Q: The target is a cupin domain-containing protein from Halomonas: MKNKILGKINRLDELPVYSPPGHSGTTNRRLVLAEEAEDFEMVHGSIAPGGEAEEHCHPDSYQAIYVLSGLAQVRLNGTDDYCCQAGDTINIPKGVKHFVKSVGETNLEMIIVYSPPISRQGA

The starting antibody Fv, with heavy (HC) and light (LC) chains each numbered sequentially, is: VH: DVQLVESGGGLVQPGGSRKLSCAASGFDFEDYMMHWVRQAPEKGLEWVAYIGWSDATKYYADTVKGRFTISRDNPKNTLFLQMTSLRSEDTAMYYCARLRTTGGGLLWFMDVWGAGTTVTVSS VL: DIQLTQSPASLAVSLGQRVTISCRASESLLFLGYNYLQWYQQKPGQPPKLLIYAASNLASGVPARFSGSGSGTDFSLNIHPVEEDDIAMYFCQQSFGKPRTFGGGTKLEIK

The predicted pose of the binder on its target:
Amino acid sequence: MKNKILGKINRLDELPVYSPPGHSGTTNRRLVLAEEAEDFEMVHGSIAPGGEAEEHCHPDSYQAIYVLSGLAQVRLNGTDDYCCQAGDTINIPKGVKHFVKSVGETNLEMIIVYSPPISRQGA
Amino acid sequence: DVQLVESGGGLVQPGGSRKLSCAASGFDFEDYMMHWVRQAPEKGLEWVAYIGWSDATKYYADTVKGRFTISRDNPKNTLFLQMTSLRSEDTAMYYCARLRTTGGGLLWFMDVWGAGTTVTVSS
Amino acid sequence: DIQLTQSPASLAVSLGQRVTISCRASESLLFLGYNYLQWYQQKPGQPPKLLIYAASNLASGVPARFSGSGSGTDFSLNIHPVEEDDIAMYFCQQSFGKPRTFGGGTKLEIK
Repeated sequence: MKNKILGKINRLDELPVYSPPGHSGTTNRRLVLAEEAEDFEMVHGSIAPGGEAEEHCHPDSYQAIYVLSGLAQVRLNGTDDYCCQAGDTINIPKGVKHFVKSVGETNLEMIIVYSPPISRQGA
Repeated sequence: DVQLVESGGGLVQPGGSRKLSCAASGFDFEDYMMHWVRQAPEKGLEWVAYIGWSDATKYYADTVKGRFTISRDNPKNTLFLQMTSLRSEDTAMYYCARLRTTGGGLLWFMDVWGAGTTVTVSS
Repeated sequence: DIQLTQSPASLAVSLGQRVTISCRASESLLFLGYNYLQWYQQKPGQPPKLLIYAASNLASGVPARFSGSGSGTDFSLNIHPVEEDDIAMYFCQQSFGKPRTFGGGTKLEIK
């Protein structure tokens, strides 16, 4: 039986786990799929202490990161270093080089949004 | 034409030091991440280090951490590998390689390699 | 570290035959439709040359008799028909994990 797609609740602990390439210590879960929202996607990210996302950029997508808990070392624009904590938002326009490292004693926990979705840019 | 030329190799005593250079031409060097890869005589390939678009982001293989330093001089289009505390197992051909990014920033691979320079560590 | 196991370690074939070289990864290399697996050719006395990127994409200037296939953990490089110029070592390489790692290599010879 096929029905219209309806509103739903996702429970974090029931979502599939994945680790992106170029990361260490990272555990991600997709909260909002590109197929569902079309204009964006949303990811829950967790990075163990000392773990990091290698410096990179997304030429065609805006990325926003909201820090839920833990402590992040963040580099933007290739040179500008910041320390980010719970409640901080990291805004990353298209093409902006960025780097993120978990530097606290507990996991860095984040909500990550991409607009447009990066998952549809693979061919 | 895109070209990478390594230099600075040679014979060195154990415990000694050597600084390798990689001169880049034919492309906008500052727009590319760079790698060092080595190959012991009649052996396979081993990744050594890579560097981001600036000196801010550097990564090393465990076998060389604390002994080798990767760096770059973007105005001079030159990549470097400073090697210290050299051991017999560091004897190898050393290649520099350019990292190409495509797929909307999601895909990366080494596309252009230099001809290499040999370091021989002999007591 | 992600280990890459190549097989066979060496082989010799007649001109015109088909060669298949396998590379198996200890973890999946698939992300968002990309397989983070490259193939390199290294002729004697030369640096490595990129043949295939992302498992199946032919690099610029590489003859169509080379092809790559596979997904996830199991990958193959195919050469058909084999020519004299193909005498070389062949390496797979993954760019998914830290550190980047190479397979042990496969030596191709002509009978």

A: Every structure and every effect on binding described here is a computed prediction, not a measurement.

Q: What happens in the first step, LC Phe96 to Val?

A: It ranks far worse, so Phe stays. In CDR-L3, Phe96 rests on target Pro21 and forms a backbone hydrogen bond with target Gly22. The Val variant cannot be placed reliably, but a small branched side chain probably covers proline less well than a ring does.

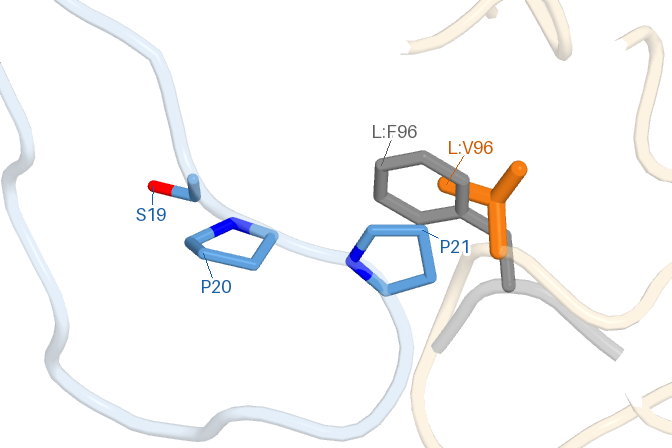
LC Phe96 to Val near target Ser19, Pro20 and Pro21, with the old side chain gray, the new one orange and the target blue. Throughout, dashed lines are the polar contacts of just the one model drawn; only those that persist from model to model count as bonds in the text.

Q: And HC Gly105 to Thr?

A: Predicted binding is essentially unchanged, and Gly is kept. This CDR-H3 residue only grazes the target, at Cys57 and Pro59 before and Gln121 and Gly122 after. Its neighbour HC Leu106 shifts from target Ile118 to His56.

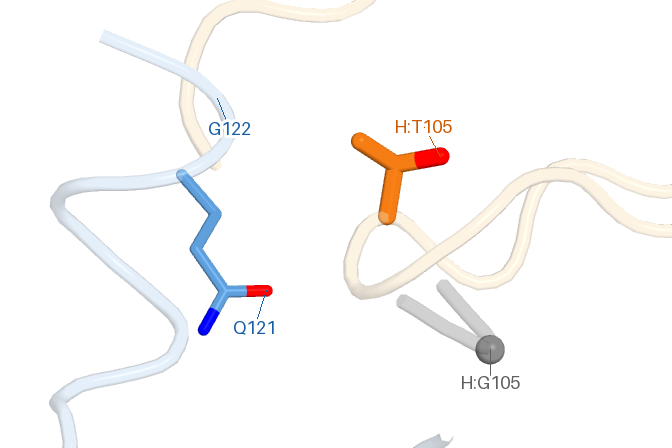
HC Gly105 to Thr near target Gln121 and Gly122, with the old binder overlaid on the new pose.

Q: What about HC Thr57 to Arg?

A: It is predicted to be very damaging and is dropped. Thr57, in CDR-H2, hydrogen-bonds to target Glu55 and Arg75. No trustworthy pose emerges with Arg, though a long, positive side chain plausibly fits badly beside the target's own arginine.

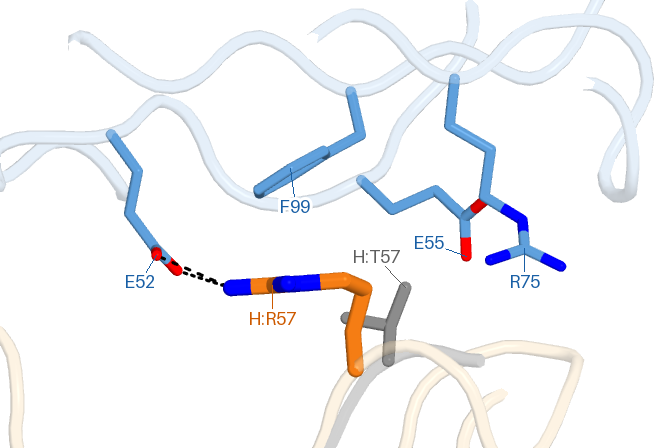
HC Thr57 to Arg near target Glu52, Glu55, Arg75 and Phe99.

Q: How does HC Leu106 to Asn fare?

A: Predicted binding is sharply reduced, so Leu remains. It lies against target Ile118, a nonpolar contact that a polar amide would likely serve poorly. The variant's placement is too uncertain to confirm this.

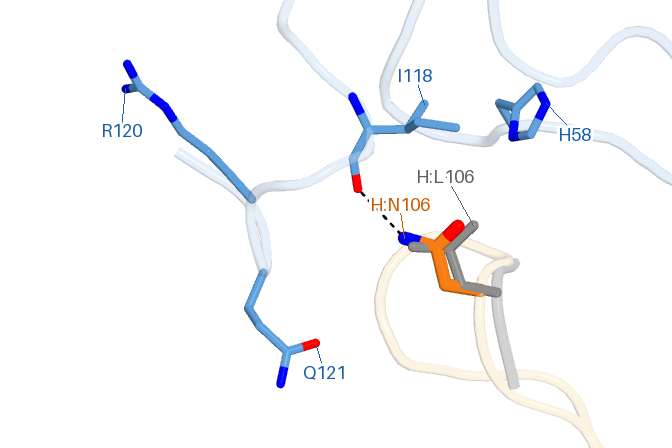
HC Leu106 to Asn near target His58, Ile118, Arg120 and Gln121.

Q: What does LC Phe96 to Trp do?

A: It ranks better and becomes the best design so far. Trp keeps the backbone bond to target Gly22 and covers Pro20 as well as Pro21. The broader ring seems to suit this proline pair, even though HC Tyr50 and Tyr59 stop packing against target Glu54.

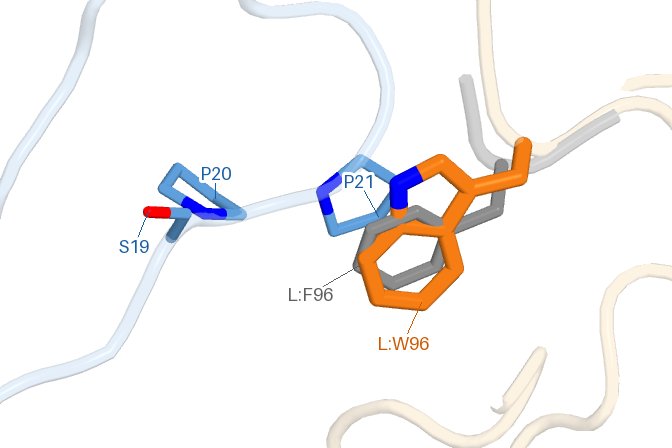
LC Phe96 to Trp near target Ser19, Pro20 and Pro21.

Q: From there, what about HC Ala56 to Lys?

A: It is predicted to be tolerated, with no gain, so Ala stays. Lys still touches target Arg75 and adds a salt bridge to Asp81 and a hydrogen bond to the Thr79 backbone. It loses Ala's backbone bond to Arg75, which may offset those additions.

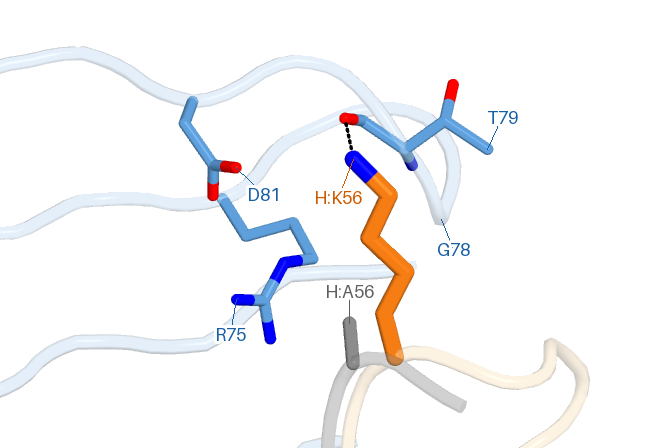
HC Ala56 to Lys near target Arg75, Thr79 and Asp81.

Q: And HC Asp31 to Asn together with HC Gly104 to Pro?

A: The pair ranks worse and is discarded. Position 31, in CDR-H1, has no lasting target contact either way. Where Gly104 only skims the surface, Pro makes a backbone hydrogen bond to target His58 and leans on Ile118. However, HC Leu106 leaves Ile118, HC Met33 leaves target Glu55, and HC Ala56 loses its bond to target Arg75. Rigid proline may reshape CDR-H3, but this step cannot separate the two edits.

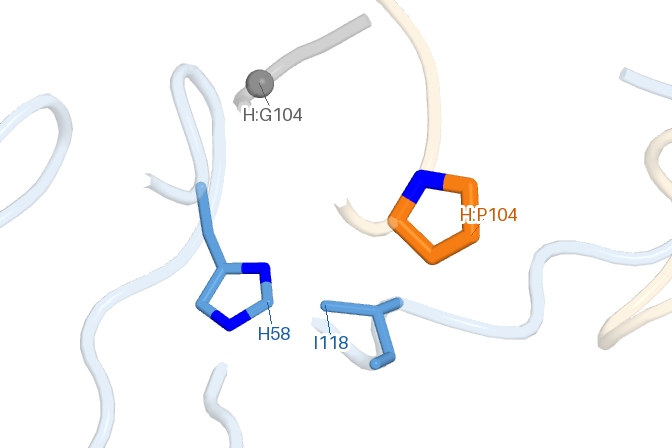
HC Gly104 to Pro near target His58 and Ile118, with the old binder overlaid on the new pose.

Q: What comes of HC Gly105 to Leu?

A: Predicted binding is reduced, and Gly stays. Leu merely brushes target Pro21 and Ile118, while HC Met33, Leu106 and Trp108 lose their packing against target Glu55, Ile118 and Pro21, respectively. A side chain larger than Thr appears to unsettle the surrounding interface.

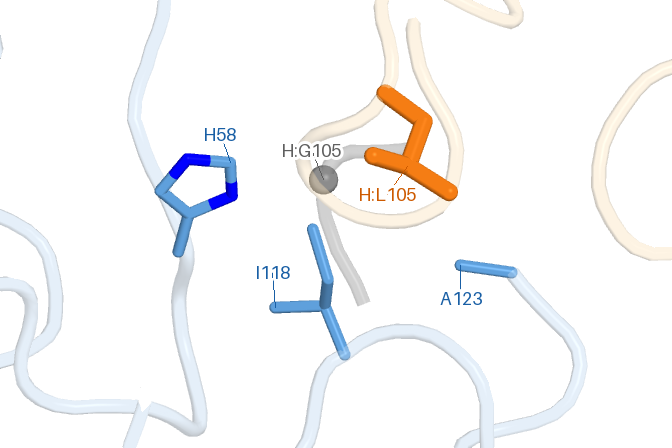
HC Gly105 to Leu near target His58, Ile118 and Ala123, with the old binder overlaid on the new pose.

Q: How about HC Gly104 to Asn?

A: This edit is predicted to be advantageous and is carried forward. Glycine's faint contacts give way to packing against target His58 and Asp60. The Asn backbone hydrogen-bonds to His58, and its side chain to the Asp60 backbone and Ser61. A short amide, able to both donate and accept hydrogen bonds, seems well matched to this polar target loop.

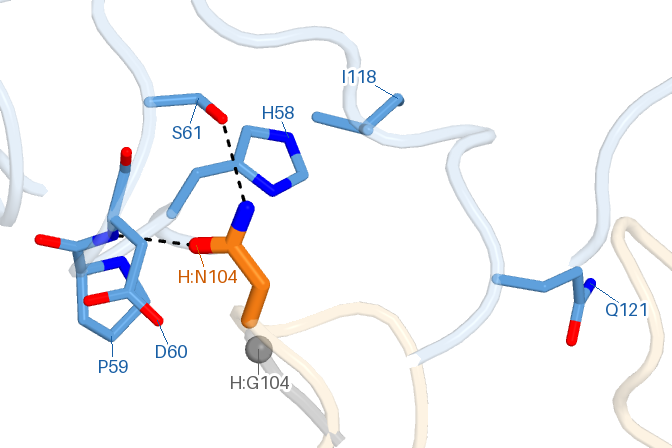
HC Gly104 to Asn near target His58, Pro59, Asp60 and Ser61.

Q: What about HC Ala56 to Val with HC Gly105 to Met?

A: Together they rank far worse, and neither is kept. Val touches target Arg75 as Ala does. Met reaches target Ile118 while HC Leu106 loses it, and LC Lys98 loses its salt bridge to target Glu54. Crowding at 105 would fit the Leu result, but Val may share the blame.

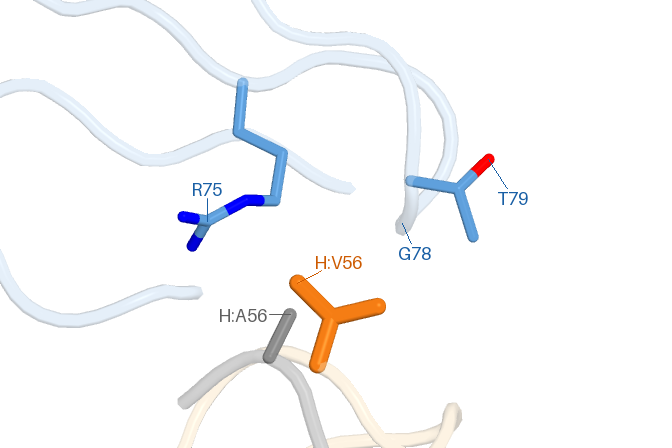
HC Ala56 to Val near target Arg75, Gly78 and Thr79.

Q: And LC Trp96 to Met?

A: It is predicted to be damaging, so Trp remains. Met holds on to target Pro21 but loses Pro20 and the backbone bond to Gly22. As with Val, being hydrophobic seems insufficient without an aromatic face.

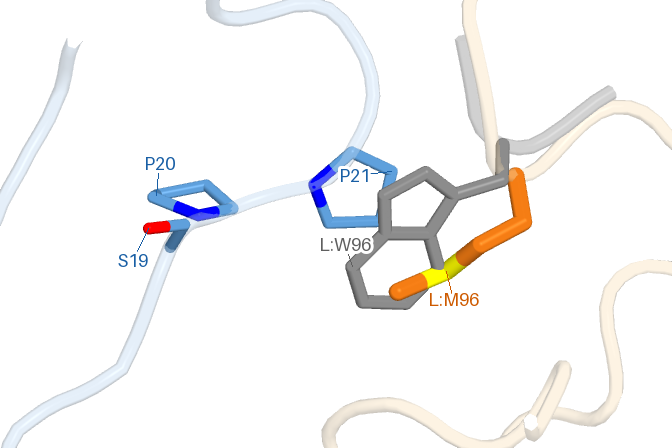
LC Trp96 to Met near target Ser19, Pro20 and Pro21.

Q: What follows from LC Leu32 to Ile with LC Lys98 to Ile?

A: Predicted binding is improved, and both edits join the best design so far. In CDR-L1, Ile32 keeps target Ser119, gives up Ile118 and gains a backbone hydrogen bond with Gly122. LC Tyr34 and HC Asn104 also gain hydrogen bonds to target Gln121. Ile98 still touches target Glu54 but lacks lysine's salt bridges to Glu52 and Glu54. A closer fit to the target's C-terminal stretch may outweigh that loss, though neither edit can be credited alone.

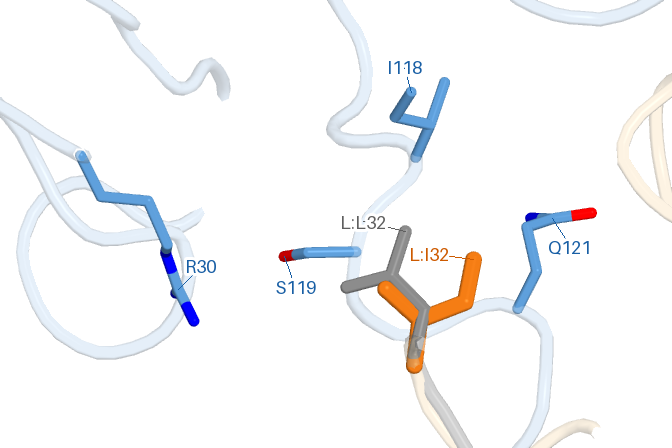
LC Leu32 to Ile near target Ile118, Ser119 and Gln121.

Q: How does HC Asn104 to Gln compare?

A: It ranks far worse, leaving Asn in place. The hydrogen bonds to target His58, Asp60, Ser61 and Gln121 all vanish, and only glancing contacts remain. The amide is the same, so the extra methylene probably puts it out of register.

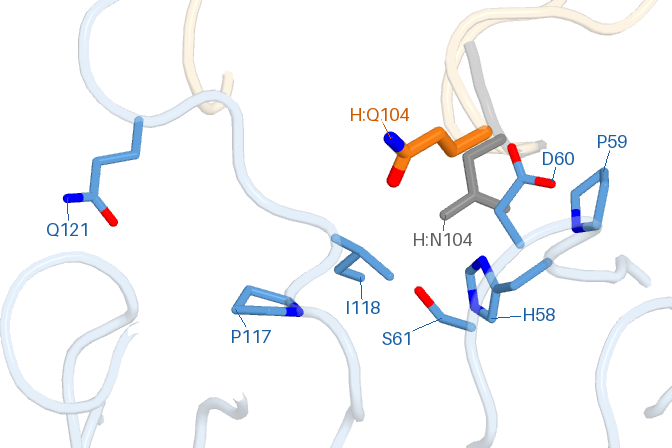
HC Asn104 to Gln near target His58, Asp60, Ser61 and Gln121.

Q: What about HC Thr57 to Ile?

A: It ranks about level, and Thr is retained. Ile trades the hydrogen bonds to target Glu55 and Arg75 for packing against both and against Phe99. Those bonds therefore look replaceable when the side chain is uncharged and branched like Thr.

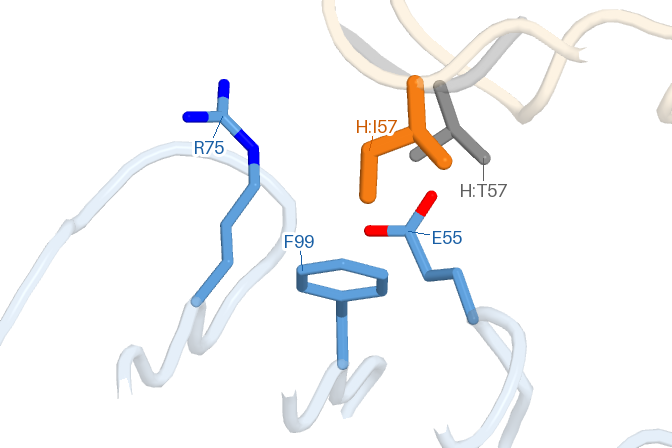
HC Thr57 to Ile near target Glu55, Arg75 and Phe99.

Q: And HC Leu106 to Phe?

A: Predicted binding is reduced, so Leu stays. Phe keeps target His58 and Ile118 but exchanges Gln121 for Tyr114. Meanwhile HC Asn104 loses its hold on Gln121, and LC Ile32 its bond to target Gly122. The larger ring may nudge this stretch of the target away.

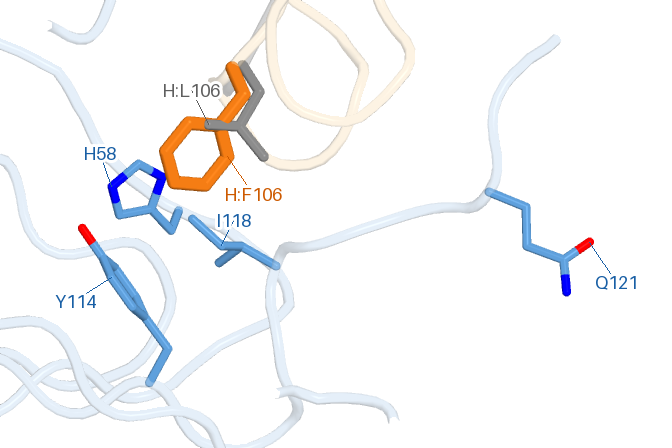
HC Leu106 to Phe near target His58, Tyr114, Ile118 and Gln121.

Q: What does LC Tyr34 to Glu do?

A: It is predicted to be highly damaging and is not adopted. Tyr lies against target Gln121 and Gly122 and hydrogen-bonds to the Gln121 backbone, whereas Glu keeps only Gly122. HC Asn104 also loses its bond to target Asp60. Glu lacks both the ring and the hydroxyl donor, and either could matter.

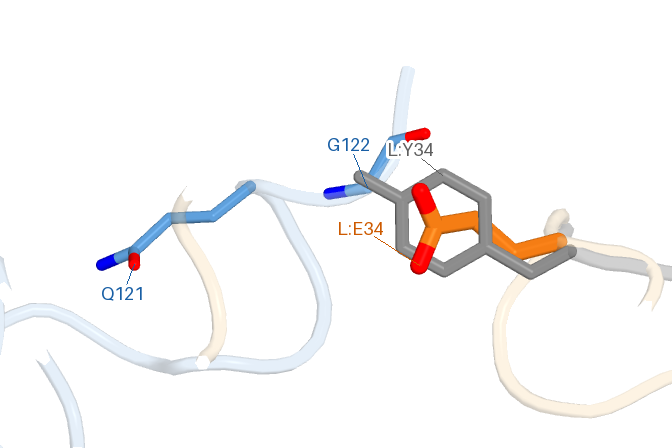
LC Tyr34 to Glu near target Gln121 and Gly122.

Q: Which design is best overall?

A: It combines HC Gly104 to Asn with LC Leu32 to Ile, LC Phe96 to Trp and LC Lys98 to Ile. It ranks far better than the start, and its interface is confidently predicted. Its sequence is: VH: DVQLVESGGGLVQPGGSRKLSCAASGFDFEDYMMHWVRQAPEKGLEWVAYIGWSDATKYYADTVKGRFTISRDNPKNTLFLQMTSLRSEDTAMYYCARLRTTGNGLLWFMDVWGAGTTVTVSS VL: DIQLTQSPASLAVSLGQRVTISCRASESLLFIGYNYLQWYQQKPGQPPKLLIYAASNLASGVPARFSGSGSGTDFSLNIHPVEEDDIAMYFCQQSWGIPRTFGGGTKLEIK

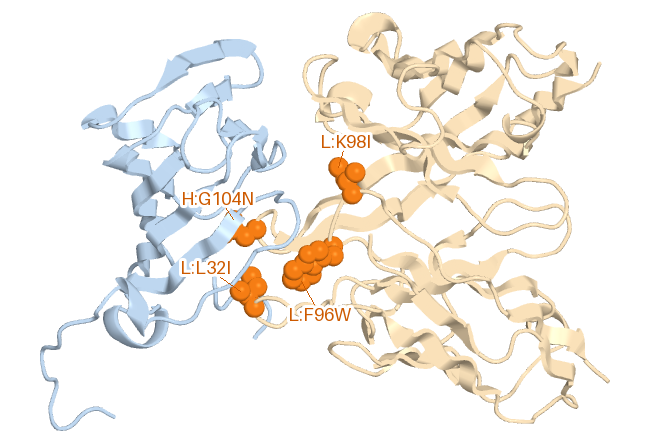
The whole final complex, with the target pale blue, the binder pale orange and the side chains that differ from the start as orange spheres.

Q: What does this target want from a binder?

A: The predictions favor aromatic cover for target Pro20 and Pro21, with Trp at LC 96 supported by LC Phe31, LC Tyr36 and HC Trp108. The target loop from His58 to Ser61 is best met by the short amide of Asn at HC 104. Along target Ile118 to Gly122, they favor a medium aliphatic Leu at HC 106 and Tyr at LC 34, plus Ile at LC 32 when paired with Ile at LC 98. Near target Glu55 and Arg75 there is more freedom: HC 57 accepts Thr or Ile, and HC 56 accepts Ala or Lys.

They disfavor Val or Met at LC 96, Glu at LC 34, Arg at HC 57, the longer Gln at HC 104, bulk such as Leu at HC 105, and polar Asn or large Phe at HC 106. New contacts tend not to improve predicted binding when they displace those of neighbouring residues.